# A nanobody against a Bacteriovorax HPt domain protein

The starting design is a 112-residue nanobody that sits across a helical face of its target, an HPt domain-containing protein from an unclassified Bacteriovorax. The structures, and the effect of every substitution, are computed rather than measured.

Target sequence: MSANEMTDVFVDEVKLIKVELSGYLTEMMKTKIDHVDRSFFEKFGQAVDRIYGTAATMGYSEIADYCKAIKDVTYMASRSDNMQGHKKVIRMMIECIQNLEEMCSWIYKPKEITLHKNKLIAEVRRAERLNKQEFYSVDKKSCA

Starting nanobody: EVQLVESGGGLVQAGGSLRLSCVASGITGPILLMAWYRQPPGNERDWVATIITSDINYADSVKGRFTVSRDNAKNTLYLQMNSLEPEDTATYYCWDADNRIWGQGTLVTVSS

Folding the sequences together gives this model.
């Protein structure tokens, strides 16, 4: 299998999973604002985890790190009642779909790859900060 | 301030067509997730369609008859409604998930 054929297979997989991710967000949009079905955070994370696995195997390190960071924050959101955190994660999930769509184009364009990899590195840091700030109880120790 | 304004509603006979527009103003970035909803007279607001980037999902009741598109240069979301039925009578709303705002709505009346 040529390098182009391997990239095509990866991109085709990402496109299918992206449609699945959009479906989960669509289901979340159907519910009342105050009653988000948290299971869709986990379903989103599980689907992104499949992209993470393939990206890691194929050596797309920055894509893999990004998918892992998104998986981690969506899993934490699924286990939390923090509604402000949920709103921020939903925005990040929407942005994730856009980032995956753009990746399906720039992965074929060697001149642009470094810029897009740097964007993904910044997105990893943003997701990790959000996860820590909204979902890690140790960092919000209560004082009596 | 982000604002959404729907237009294009009106009275149409069953089997007819209408094209609704939703113009967004006050936007500082790309519009990633938008949706169409409708509220039939005396009923709850129902989901019609969602567009997330290039992915579009439709309610079963409108598949094959309604088409969503958008013009990013004009910050405008469209709903092309064909083969209209009296059951499509409703006030149609667009919704911007990124800013969590609704438009004021545009009324569609389908006469039998």
């Amino acid at each position: 299998m040529s390098a182009n054929e391997m990239t095509d297979v990866f991109v085709d997989e990402v496109k299918l999973i992206k449609v699945e991710l959009s479906g989960y967000l669509t289901e979340m949009m159907k519910t009342k604002i105050d009653h988000v079905d948290r299971s869709f955070f986990e379903k989103f994370g599980q689907a992104v985890d499949r992209i993470y696995g393939t990206a890691a195997t194929m050596g797309y390190s920055e894509i893999a790190d990004y998918c892992k960071a998104i998986k981690d924050v969506t899993y934490m959101a699924s286990r939390s009642d923090n509604m402000q955190g949920h709103k921020k994660v939903i925005r990040m999930m929407i942005e994730c779909i856009q980032n995956l769509e753009e990746m399906c184009s720039w992965i074929y364009k060697p001149k642009e790859i470094t810029l897009h990899k740097n964007k993904l590195i910044a997105e990893v840091r943003r997701a990790e900060r959000l996860n820590k700030q909204e979902f890690y109880s140790v960092d919000k120790k209560s004082c009596a | 301030e982000v604002q959404l304004v729907e237009s294009g509603g009106g009275l149409v006979q069953a089997g007819g067509s209408l094209r609704l527009s939703c113009v967004a103003s006050g936007i500082t970035g790309p519009i990633l997730l938008m949706a169409w909803y409708r509220q039939p007279p005396g009923n709850e607001r129902d989901w019609v369609a969602t567009i997330i980037t290039s992915d579009i999902n439709y309610a079963d009741s409108v598949k094959g008859r309604f088409t969503v598109s958008r013009d990013n240069a004009k910050n405008t979301l469209y709903l092309q409604m064909n083969s209209l039925e009296p059951e499509d009578t409703a006030t149609y709303y667009c919704w911007d998930a990124d800013n969590r705002i609704w438009g004021q709505g545009t009324l569609v009346t389908v006469s039998s």

Numbering runs sequentially along each chain, with no antibody scheme. In the binder's CDR1, Leu32 and Leu33 lie against target Ile94. CDR2 spans from target Ser22 to Ile97, with polar contacts to target Lys18, Thr26 and Glu101. Framework residues Tyr37 and Trp47 meet the target around Met29, and CDR3 reaches target Arg91. Each step builds on the current lead, the best design so far.

## CDR2 between the helices

The first step is Ile52Thr, and one would expect this variant to bind far more weakly than the starting design. The isoleucine rests on target Ser22, Leu25 and Ile97, whereas threonine only grazes Ser22, and binder Thr53 also loses target Ile97. A smaller, polar side chain probably suits this largely hydrophobic spot poorly, and new contacts elsewhere do not compensate.

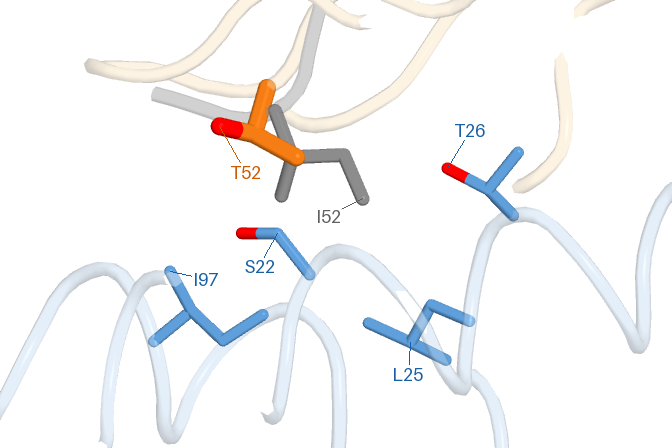
Ile52Thr near target Ser22, Leu25 and Ile97, with the old side chain gray, the new one orange and target residues blue. Throughout, dashed lines are the polar contacts of just the one model drawn; only those that persist from model to model count as bonds in the text.

After Ile52Leu, the binder is predicted to hold on far more loosely than the current lead does. Leucine keeps target Leu25 and Ile97 but misses Ser22. Since size and hydrophobicity hardly change, the likely issue is shape: isoleucine branches at the beta carbon, leucine farther out. Ile52 stays.

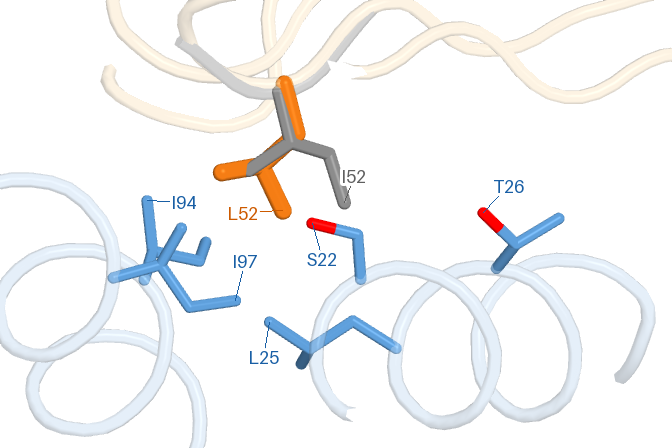
Ile52Leu beside target Ser22, Leu25, Ile94 and Ile97.

## CDR1 over target Ile94

Against the same baseline, Leu32Asp sharply lowers predicted affinity. Leucine covers target Ile94, Glu95 and Gln98. The aspartate variant cannot be placed reliably, so its contacts are unknown, but a carboxylate would plausibly be unwelcome beside hydrophobic Ile94 and acidic Glu95.

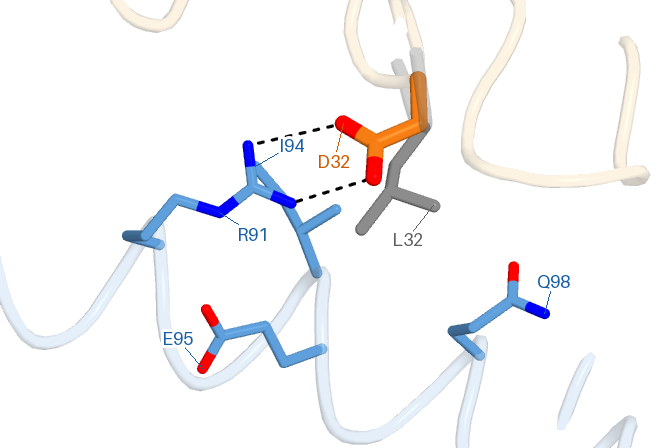
Leu32Asp with target Arg91, Ile94, Glu95 and Gln98.

Leu32Tyr makes essentially no difference to modelled binding. The ring still lies on target Ile94 and Gln98, though it gives up Glu95. There appears to be room for a larger uncharged residue but no reward, and the starting design remains the current lead.

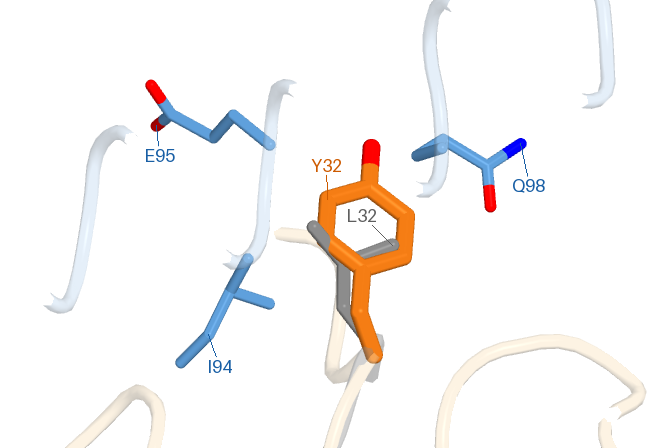
Leu32Tyr beside target Ile94, Glu95 and Gln98.

## The tip of CDR2

The Ser54Ala variant seems, in the prediction, to bind less strongly than the current lead. Serine hydrogen-bonds to target Glu101 through both side chain and backbone, while alanine has no stable contact. The hydroxyl may therefore help hold the whole turn against the target. Binder Arg100 picks up target Lys87, but the substitution is dropped.

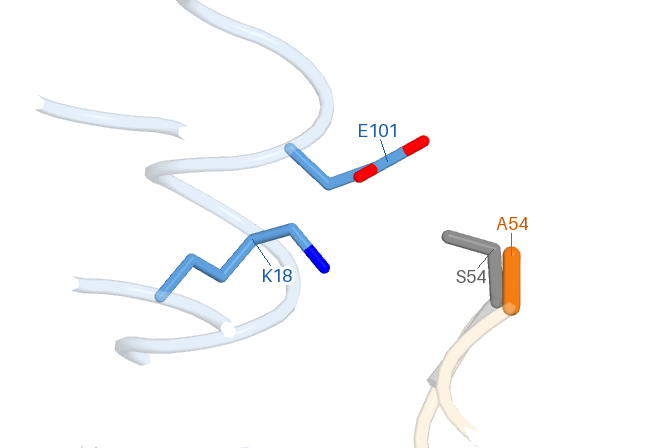
Ser54Ala with target Lys18 and Glu101.

## CDR1 beside target Met29

One would expect Leu33Met to bind more tightly than the current lead. Methionine keeps target Met29 and Ile94 and extends to Leu25, so its longer, flexible chain probably fills this hydrophobic patch better. Elsewhere, binder Arg100 gains target Lys87, and binder Asp98 loses its backbone hydrogen bond to target Arg91. Met33 is carried forward.

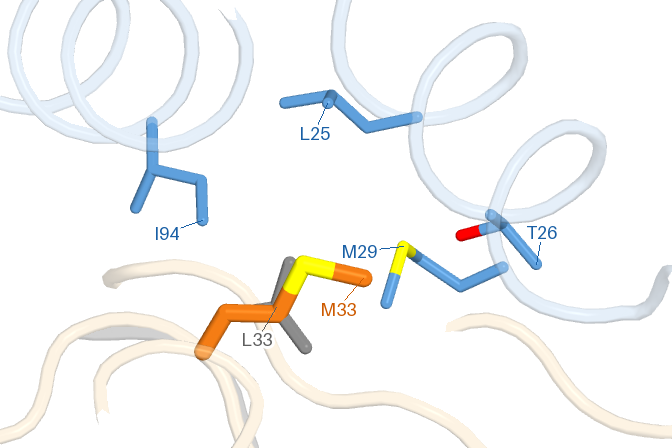
Leu33Met among target Leu25, Thr26, Met29 and Ile94.

## CDR2 and CDR3 across the helical face

The next step combines Ile52Val, Thr53Val and Asp98Tyr, after which the binder is predicted to grip more tightly than the current lead. Val52 loses target Leu25 but still spans Ser22 and Ile97. Val53 stays on target Ile97 and Gln98, replacing threonine's hydrogen bond to Glu101 with simple packing. Tyr98 trades aspartate's salt bridge with target Arg91 for a broad contact along Arg91, Ile94 and Glu95, plus a hydrogen bond to Glu95.

Meanwhile binder Leu32 lets go of target Glu95, and binder Ser54 loses its backbone bond to target Glu101. Added nonpolar contact may explain the gain, but no single substitution can take the credit. All three enter the current lead.

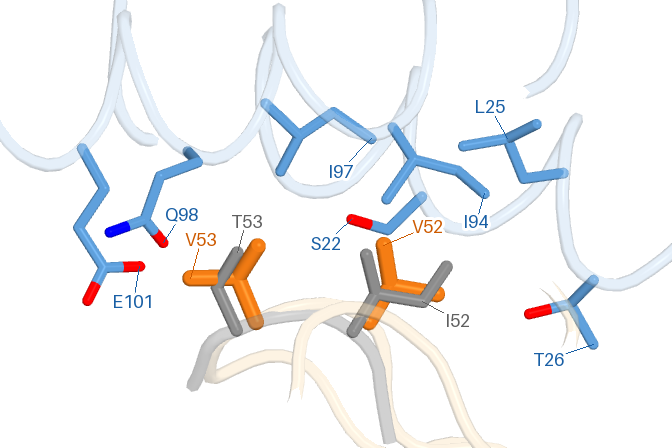
Thr53Val and Ile52Val with target Ser22, Leu25, Ile97, Gln98 and Glu101.

From this new baseline, Asn57Phe raises computed affinity. Asparagine hydrogen-bonds to target Thr26, whereas the phenyl ring lies across Ser22, Gly23 and Thr26. Glycine leaves an open patch on a helix, and covering it is plausibly worth more than the hydrogen bond. Binder Arg100 and Trp102 also gain contacts with target Ile33, which may contribute. Phe57 is kept.

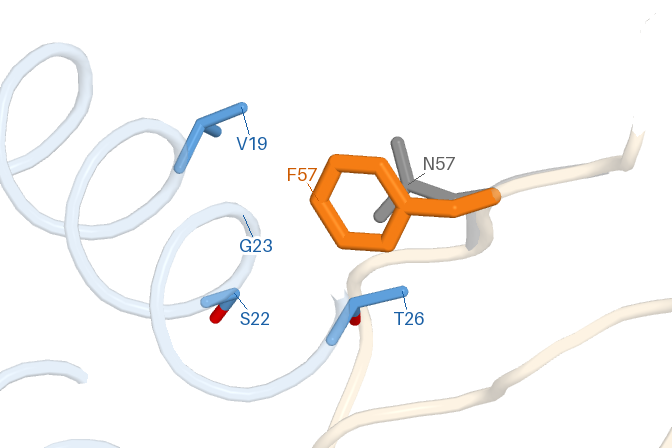
Asn57Phe beside target Val19, Ser22, Gly23 and Thr26.

Val52Pro makes predicted binding weaker. Proline keeps target Ser22 but loses Ile97, and it may also strain the backbone. Taken with threonine and leucine, this suggests that the position needs to touch Ser22 and Ile97 together. Valine stays.

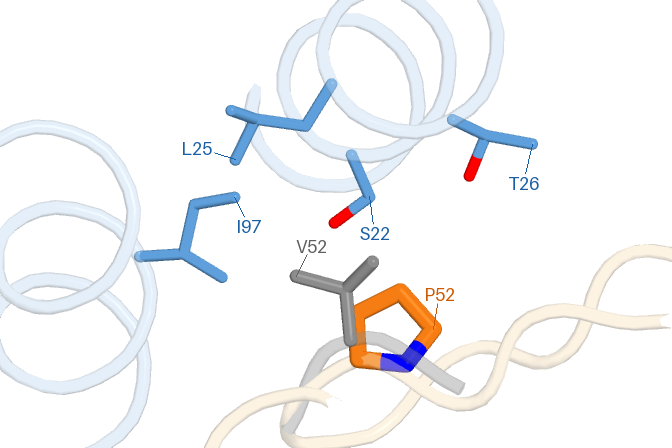
Val52Pro with target Ser22, Leu25, Thr26 and Ile97.

## CDR3 and CDR1 around target Glu95

The Tyr98Phe variant appears, as modelled, to bind about as strongly as the current lead. The ring still covers target Arg91, Ile94 and Glu95. The hydrogen bond to Glu95 and the backbone bond to Arg91 both go, so neither looks essential. With nothing gained, tyrosine is retained.

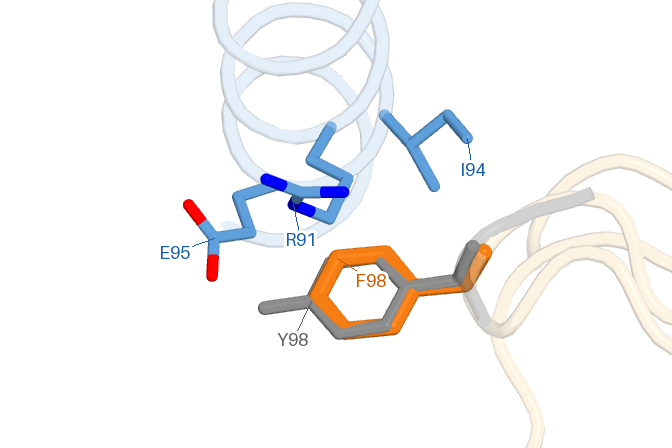
Tyr98Phe beside target Arg91, Ile94 and Glu95.

One would expect Tyr98Gln to bind about as tightly as the current lead. Glutamine keeps the backbone bond to target Arg91 and rests only on Ile94, while binder Leu32 regains target Glu95. Even the ring seems dispensable, which cautions against crediting tyrosine for the earlier combined gain.

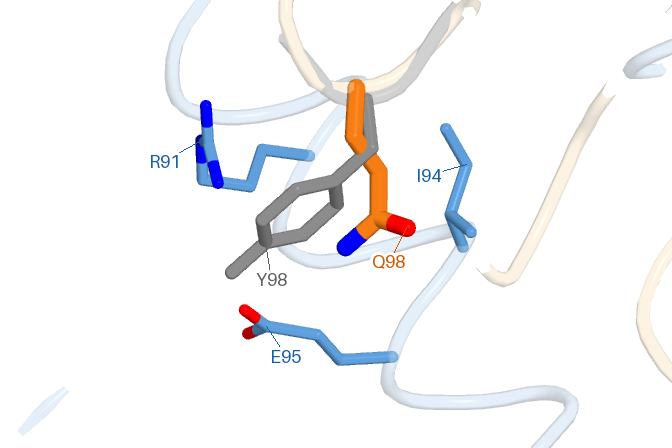
Tyr98Gln with target Arg91, Ile94 and Glu95.

After Leu32Tyr, now made in the newer background, the predicted hold is about as tight as the current lead's. Leucine sits on target Ile94 and Gln98, while tyrosine merely brushes Ile94. Since this packing can go at little cost, the earlier aspartate probably suffered more from its charge than from lost contact. Leucine remains.

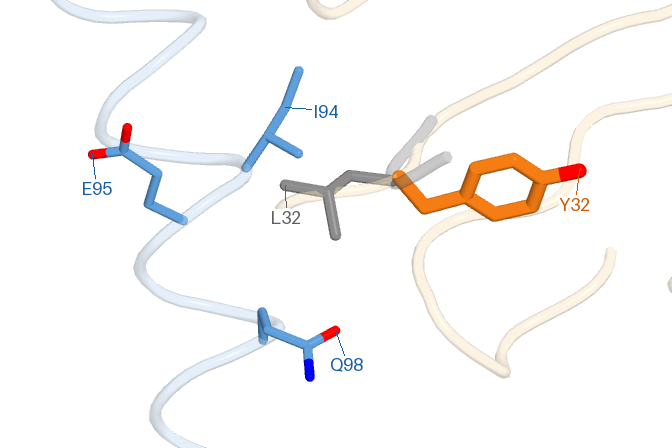
Leu32Tyr near target Ile94, Glu95 and Gln98.

Tyr98Trp keeps computed affinity near that of the current lead. The indole covers the same target Arg91, Ile94 and Glu95, without the hydrogen bond to Glu95. Binder Phe57 and Arg100 add packing on target Val19 and Ile33 respectively, while binder Ser54 loses a hydrogen bond to target Lys18. The extra bulk brings no evident benefit and is not kept.

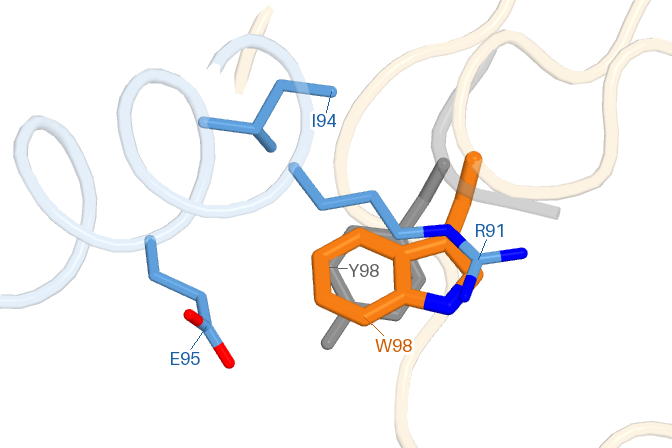
Tyr98Trp beside target Arg91, Ile94 and Glu95.

## CDR1 and CDR2 around target Thr26

Together, Met33Leu, Met34Gln and Phe57Asn make modelled binding weaker. Leu33 touches the same target Leu25, Met29 and Ile94 as methionine, and binder position 34 has no persistent target contact either way. Asn57 recovers its hydrogen bond to target Thr26 but leaves Ser22 and Gly23. Bonds from binder Ser54 to target Lys18 and from binder Arg100 to target Ile33 also disappear.

The loss is consistent with undoing two earlier gains, though an effect of Gln34 on the nanobody's own fold cannot be separated out. The current lead is unchanged.

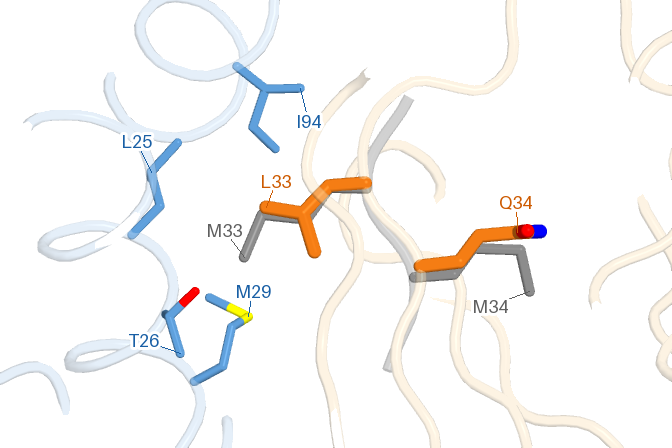
Met33Leu and Met34Gln with target Leu25, Thr26, Met29 and Ile94.

## CDR3 near target Lys87 and Arg91

The Arg100Asp variant is predicted to bind about as strongly as the current lead. Arginine hydrogen-bonds to the backbone of target Ile33 and forms a salt bridge with target Asp34, but it also lies against the target's positively charged Lys87. Aspartate makes no lasting contact. Perhaps the lost attraction and the relieved repulsion cancel.

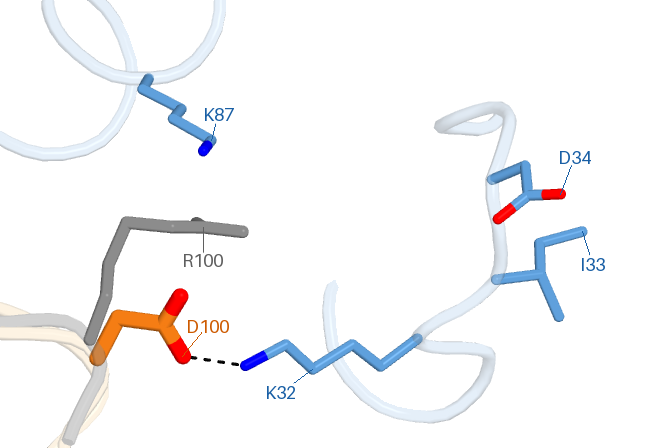
Arg100Asp near target Lys32, Ile33, Asp34 and Lys87.

One would expect Arg100Glu to bind roughly as tightly as the current lead. Glutamate leaves the target loop and forms salt bridges with target Lys87 and Arg91 instead. Such pairs often yield little where water competes for them, which may be why either charge serves. Arg100 stays.

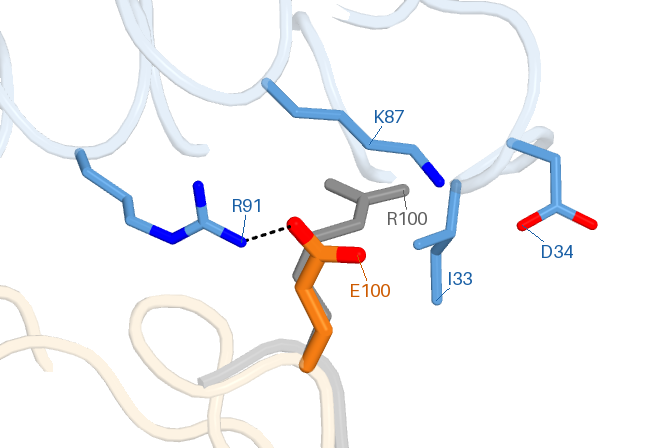
Arg100Glu with target Ile33, Asp34, Lys87 and Arg91.

After Tyr98His, the modelled binder holds on about as tightly as the current lead does. Histidine reproduces tyrosine's packing on target Arg91, Ile94 and Glu95, along with its hydrogen bonds. It looks like an equivalent option and is not adopted.

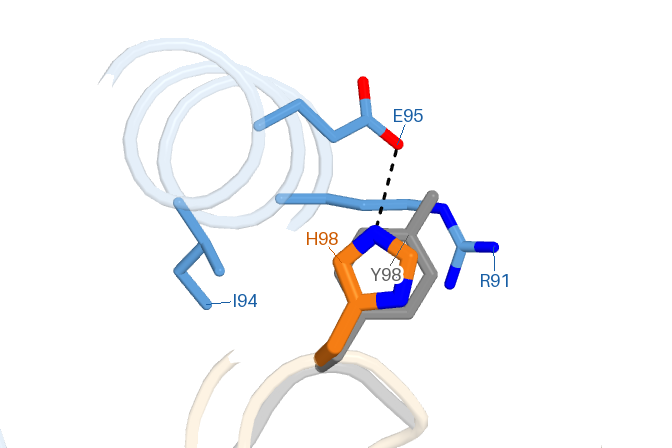
Tyr98His beside target Arg91, Ile94 and Glu95.

## The whole interface

The best design overall carries Leu33Met, Ile52Val, Thr53Val, Asn57Phe and Asp98Tyr. It is predicted to bind far more strongly than the starting nanobody, through a confidently modelled interface.

Final sequence: EVQLVESGGGLVQAGGSLRLSCVASGITGPILMMAWYRQPPGNERDWVATIVVSDIFYADSVKGRFTVSRDNAKNTLYLQMNSLEPEDTATYYCWDAYNRIWGQGTLVTVSS

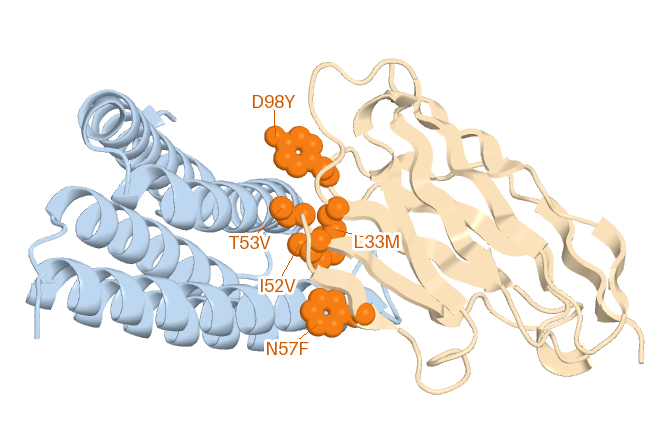
The final complex, with the target pale blue, the binder pale orange and side chains that differ from the start as orange spheres.

The predictions favor a nonpolar center with polar contacts around it. On the binder, that means methionine at 33 against target Leu25, Met29 and Ile94, phenylalanine at 57 over target Gly23, and a beta-branched hydrophobic residue at 52 spanning target Ser22 and Ile97. They also favor serine at 54, bonded to target Glu101. Binder Val53 fits but was never tested alone. Binder Asp55, paired with target Lys18, and framework Tyr37 and Trp47 keep their contacts, though their importance is untested.

CDR3 looks more permissive: position 98 accepts aromatic residues or glutamine, and position 100 either charge. Binder position 32 takes leucine or tyrosine. What the predictions advise against is aspartate at 32, threonine, leucine or proline at 52, and removing the hydroxyl at 54.